Researcher: The target is the MurNAc-LAA domain of the N-acetylmuramoyl-L-alanine amidase CwlM from Bacillus licheniformis.

Target sequence: IFIDPGHGGSDTGASANGLQEKQLTLQTALALRNMLLNEYQNVSVLLSRTSDQTVSLTQRTNAANSWGADYFLSIHMNAGGGTGFEDYIYPGVGAPTTTYRDIMHEEILKVVDFRDRGKKTANFHVLRETAMPALLTENGFVDNTNDAEKLKSSAFIQSIARGHANGLA

Starting minibinder: VNDLKFPKLGGDAYKGMALLMIDLLIQHAEQQIAFAKRAGDTRKAKALAKILKEVKALRKKVKKAKLSEMEKYGKQFNALHNRIQRVLQ

Structure prediction before any mutation:
Amino acid sequence: IFIDPGHGGSDTGASANGLQEKQLTLQTALALRNMLLNEYQNVSVLLSRTSDQTVSLTQRTNAANSWGADYFLSIHMNAGGGTGFEDYIYPGVGAPTTTYRDIMHEEILKVVDFRDRGKKTANFHVLRETAMPALLTENGFVDNTNDAEKLKSSAFIQSIARGHANGLA
Amino acid sequence: VNDLKFPKLGGDAYKGMALLMIDLLIQHAEQQIAFAKRAGDTRKAKALAKILKEVKALRKKVKKAKLSEMEKYGKQFNALHNRIQRVLQ
Repeated sequence: IFIDPGHGGSDTGASANGLQEKQLTLQTALALRNMLLNEYQNVSVLLSRTSDQTVSLTQRTNAANSWGADYFLSIHMNAGGGTGFEDYIYPGVGAPTTTYRDIMHEEILKVVDFRDRGKKTANFHVLRETAMPALLTENGFVDNTNDAEKLKSSAFIQSIARGHANGLA
Repeated sequence: VNDLKFPKLGGDAYKGMALLMIDLLIQHAEQQIAFAKRAGDTRKAKALAKILKEVKALRKKVKKAKLSEMEKYGKQFNALHNRIQRVLQ
């Protein structure tokens, strides 16, 4: 499993309400990795970054492809005035990517209190250029006051990670 | 099994990608050390820890490296990766 915490380093991602997306994605990804490694013995989990460092989109996909990951998971937070959770796969992909997304979507929303914004498709670089089933999750809007309050809670970040871990199981 | 490869491209993107590949090898070694400790295999854990120290030293060298030095560091990376895989067999 290759986990891609979005943004990092010189790329803060979305910033609002005292939050920076790059920090939230890293926190979530590290929590998720710890859950997977502590709860399973036969899982390998690599992250595109483990600290606040700049990683290009090409570096993220090249690393996952070169390693030969079985699944690619990009973790983001959203902005632009909405609220809730959404996820993305590459347009036109079929099973197993669609099946894995359905499971991930259901399990995440079971444990996080976010509005369900739906299952979507987009021509995102990391979804297009990875050679394995890939998912990108948008875990709340940093510019939404209610979502931002949730994202400031370390317990809520753990719940986001728990939802992802449950779906990957 | 996964196959981590040192990049072949030159220029600034080459160093960035090389550092990323080393960071992935560090993560891999750290995970395998943790698994070995949980299994009670202290010999494997110690062998991997020694290799991990060398991988971290290589990262410091690559961070400061000139383009002309990168081929030799790529060979060192491959040797360290192979040593890790031999311990895991």

Modeller: Every structure and binding outcome here comes from computation, not experiment.

Researcher: In a binder loop, L4 rests against target W67, N2 grazes target W67 and G68, and D3 grazes target S66 and W67. Would N2W+D3M+L4F disrupt binding?

Modeller: No, predicted binding looks undisturbed. W2 lies against target L46 and W67 and hydrogen-bonds to the latter's backbone, but M3 and F4 only skim the surface. Gains and losses may cancel. The starting sequence remains the working design.

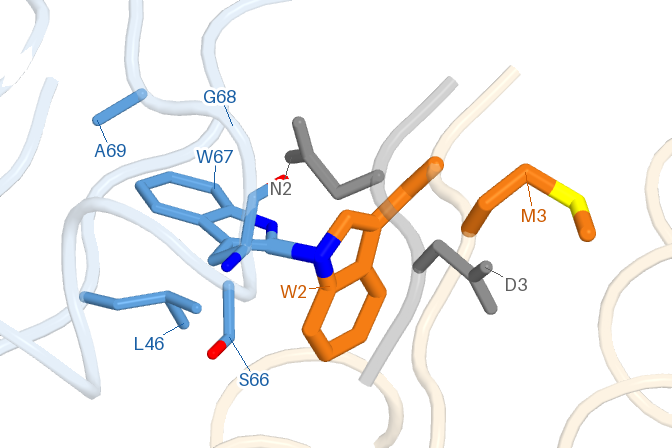
N2W and D3M near target L46, S66 and W67, with old side chains gray, new ones orange and target residues blue. Each close-up shows one of several predicted models, with close polar atoms joined by dashes; the text goes by what most predictions agree on, which may be fewer bonds.

Researcher: Binder K8 has no lasting target contact. Tell me whether K8N affects binding.

Modeller: It doesn't appear to in the predictions, so the working design stands. N8 hydrogen-bonds to the backbone of target V55 and meets target S56, while binder N2 reaches target N78. Binder F35 loses target L37, perhaps offsetting those additions.

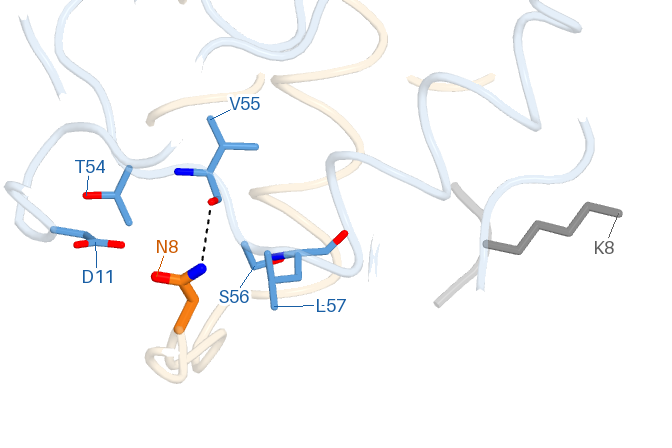
K8N near target V55 and S56, with the old binder overlaid on the new pose.

Researcher: On binder helix 1, Q31 touches target L37 and V45 and hydrogen-bonds to the V45 backbone, while R38 bonds to the backbone of target L37 and N38. Is Q31I+R38T likely to strengthen binding?

Modeller: No, it is predicted to weaken it, and the variant is dropped. No reliable pose emerges. Isoleucine's side chain cannot hydrogen-bond and threonine lacks arginine's reach, so either could be responsible.

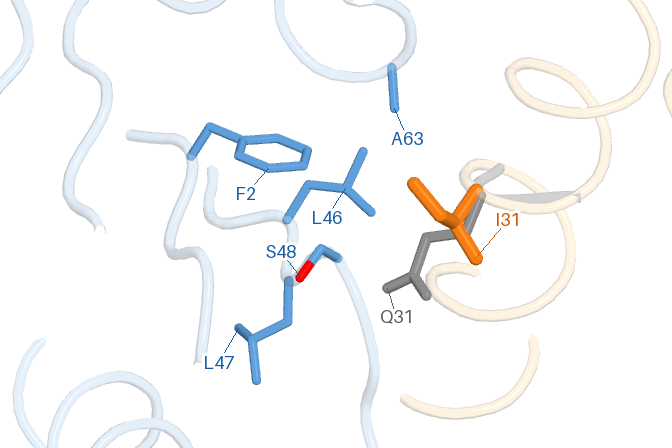
Q31I with target F2, L46 and L47, the old binder overlaid on the new pose.

Researcher: Binder D23 hydrogen-bonds to target Q53. Binder Q27 lies against target L46, L47 and T50 and bonds to the L47 backbone, as Q31 does to target V45. What is the net effect of D23Q+Q27S+Q31F?

Modeller: A net loss in predicted binding, so it is set aside. Its placement is uncertain. The original glutamines plausibly suit the target strand's exposed backbone, which serine may not reach and phenylalanine cannot bond to, though D23Q could also contribute.

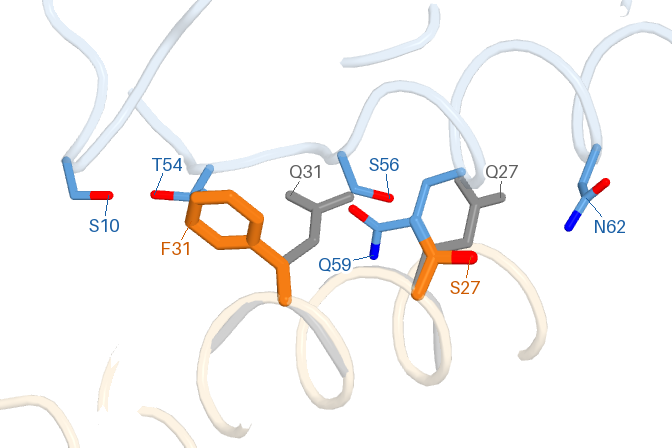
Q27S and Q31F with target S56, Q59 and N62, the old binder overlaid on the new pose.

Researcher: Binder L20 sits against target Q59 and A63, and binder F35 against target L37 and Q41. Should L20I+F35R go into affinity maturation?

Modeller: Optional; predicted binding seems unaffected, and the working design stays as it is. The pose is too uncertain to explain why the mutations are tolerated.

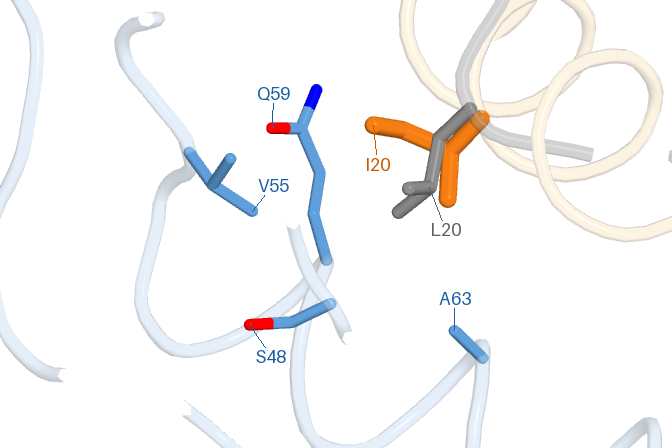
L20I near target V55, Q59 and A63.

Researcher: Binder G16, on helix 1, grazes target Q59, while P7 in the binder's loop and R86 on its helix 3 make no stable contact. Would P7K+G16S+R86Q disrupt binding?

Modeller: No, it slightly enhances predicted binding and becomes the working design. The mutated residues add no contacts, but binder M21 now meets target A63 and S66, and binder L24 reaches target W67. Replacing flexible glycine may steady helix 1, though no mutation is isolated.

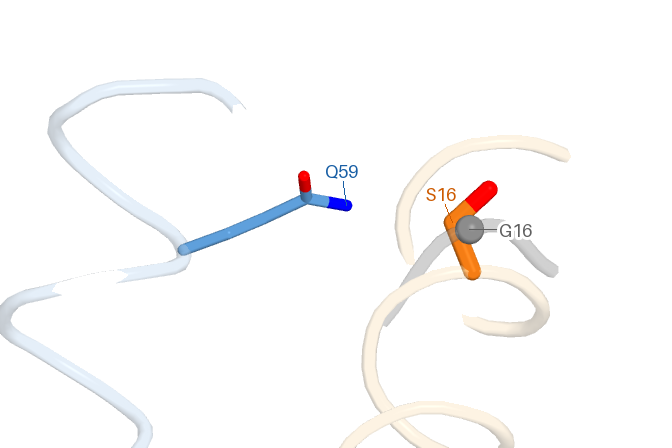
G16S beside target Q59.

Researcher: Binder K8 still has no regular partner on the target. Tell me whether K8N affects binding in this background.

Modeller: It seems to: modelled binding improves, and N8 is carried forward. It makes no stable target contact, so contacts don't explain the gain. The same mutation was neutral earlier, suggesting that its effect depends on the surrounding sequence.

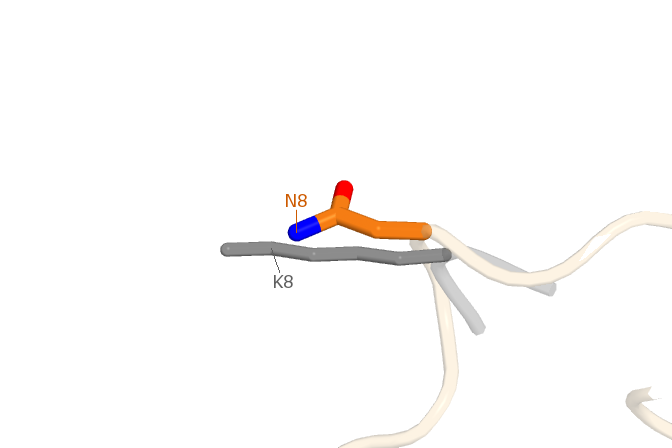
K8N, with no target residue close enough to draw.

Researcher: On binder helix 3, H81 brushes target W67, while F77 and Q85 have no persistent contact. Is F77Y+H81R+Q85K likely to strengthen binding?

Modeller: Yes, the predictions say so, and all three join the working design. R81 lies against target W67 and hydrogen-bonds to its backbone, Y77 grazes the same residue, and K85 stays free. Arginine's long chain and hydrogen-donating tip offer a plausible explanation, but the gain belongs to the set.

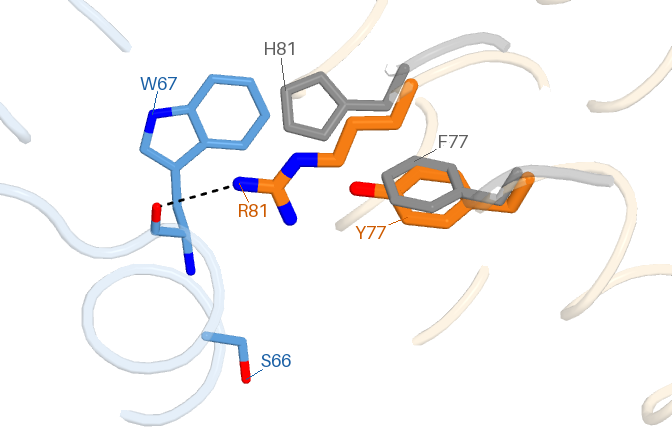
H81R and F77Y near target S66 and W67.

Researcher: Binder L20 touches target Q59 and A63, and L24 nestles among target F2, L46, A63 and W67. Binder H28 hydrogen-bonds to target S44 and leans on W67. What is the net effect of L20N+L24T+H28L?

Modeller: A large net loss in computed binding, so it is discarded. There is no dependable pose. Polar replacements for the leucines probably cover this hydrophobic patch poorly, and L28 cannot keep histidine's hydrogen bond.

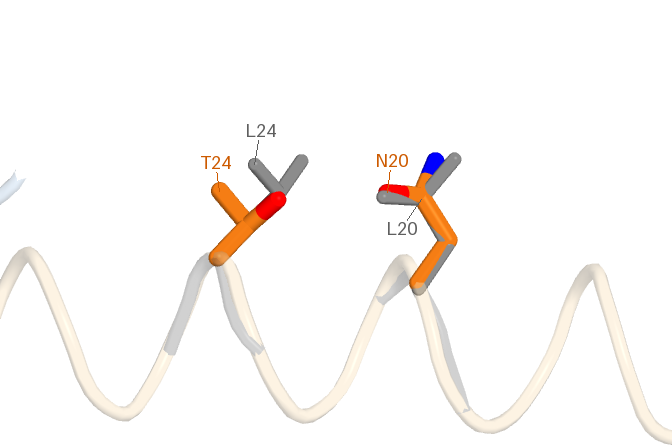
L24T and L20N, with the old binder overlaid on the new pose and no target residue close enough to draw.

Researcher: Binder M17 lies along target Q59, N62 and A63, next to the surface that L20 and L24 cover. Should M17T+L20M+L24Q go into affinity maturation?

Modeller: No; it is predicted to undermine binding severely, and its position on the target is unresolved. Binder position 24 again turns polar, which may be costly among hydrophobic neighbours, but the other mutations could share the blame.

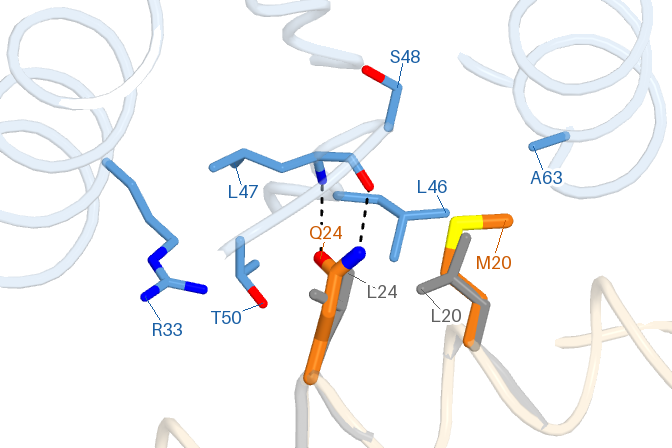
L24Q and L20M with target L46, L47 and A63, the old binder overlaid on the new pose.

Researcher: Binder H28 and R81 both touch target W67, hydrogen-bonding to target S44 and the W67 backbone respectively. Would H28F+R81H disrupt binding?

Modeller: No, modelled binding looks undisturbed, and the working design keeps H28 and R81. Both hydrogen bonds go, but both new rings touch target W67, and F28 also meets target S44. New bonds from binder Q27 to target R33 and from binder R38 to the target N38 backbone may compensate.

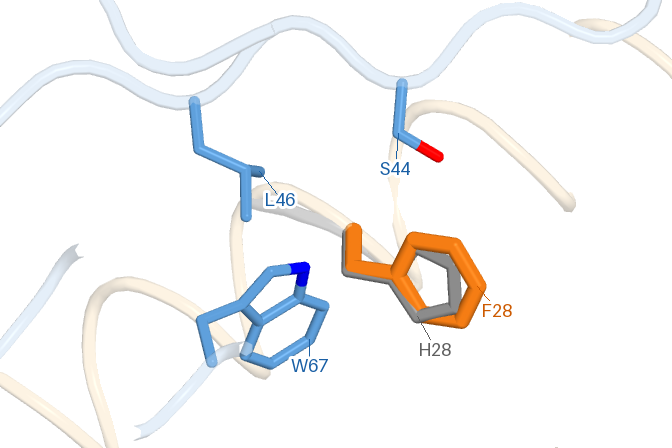
H28F near target S44, L46 and W67.

Researcher: Binder Q31 touches target L37 and bonds to the V45 backbone, while binder R81 holds target W67. Tell me whether Q31L+R81S affects binding.

Modeller: It seems to: predicted binding weakens sharply, so neither is kept. No trustworthy pose results. Leucine cannot make glutamine's side-chain hydrogen bond, and serine is probably too short to cover target W67. Every variant replacing binder Q31 has fared worse, though always with other mutations present.

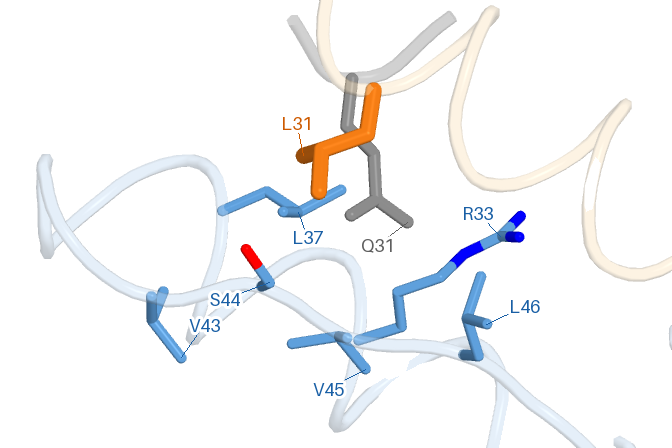
Q31L near target L37, V43 and V45.

Researcher: Returning to binder H28 and R81, which between them engage target S44 and W67, is H28N+R81W likely to strengthen binding?

Modeller: No, it is expected to weaken it greatly, and the working design is unchanged. Yet N28 still bonds to target S44, and both new residues touch target W67. Position 81 loses its hydrogen bond, but that was tolerated in H28F+R81H. Binder M21 also loses target W67, hinting that bulky tryptophan or smaller asparagine upsets the fit. The contacts explain this only partly.

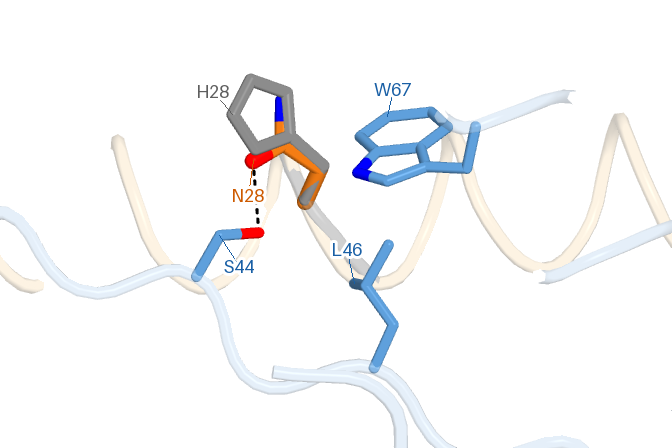
H28N near target S44, L46 and W67.

Researcher: Neither A13 on binder helix 1 nor L67 on its helix 3 keeps contact with the target. What is the net effect of A13T+L67K?

Modeller: A slight net gain in predicted binding, so both enter the working design. Neither new residue engages the target consistently, leaving the gain unexplained by contacts.

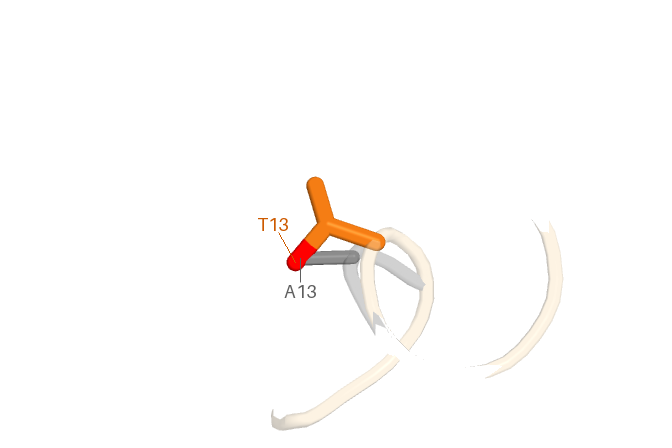
A13T, with no target residue close enough to draw.

Researcher: Which design is best overall?

Modeller: The one carrying P7K+K8N+A13T+G16S+L67K+F77Y+H81R+Q85K+R86Q. It is predicted to bind far better than the start, with moderate confidence in its interface.

Final sequence: VNDLKFKNLGGDTYKSMALLMIDLLIQHAEQQIAFAKRAGDTRKAKALAKILKEVKALRKKVKKAKKSEMEKYGKQYNALRNRIKQVLQ

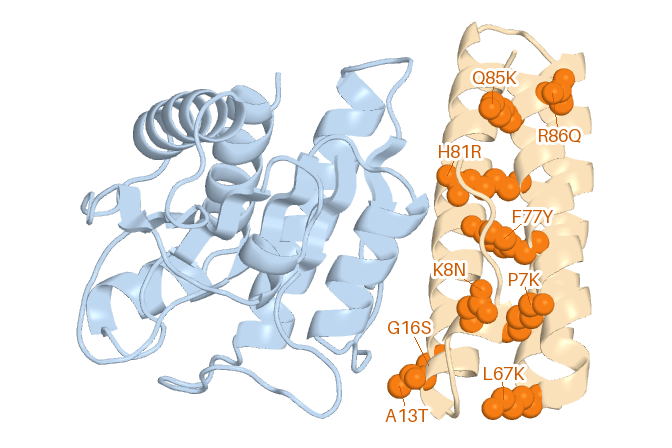
The whole final complex, with the target pale blue, the binder pale orange and side chains differing from the start as orange spheres.

Researcher: What does this target want from a binder?

Modeller: The predictions favor a hydrophobic helix face, with binder M17, L20, M21, L24 and L25 covering the target helix from Q59 to W67 and neighbouring target F2 and L46. Further along, they favor long polar side chains that reach the target backbone: binder Q27 to target L47, Q31 to V45, Q32 to V43, and R38 to L37 and Y40. Binder F35 covers target L37, Q41 and V43, although arginine there is tolerated alongside L20I.

Around target W67, they favor histidine at binder 28 with arginine at 81, or phenylalanine with histidine about equally. They disfavor combinations that make binder L24 polar, replace Q31 with a hydrophobic residue, or pair N28 with W81. Every predicted gain leaves helix 1's main contact residues intact and comes from mutations at the rim of the interface or beyond it.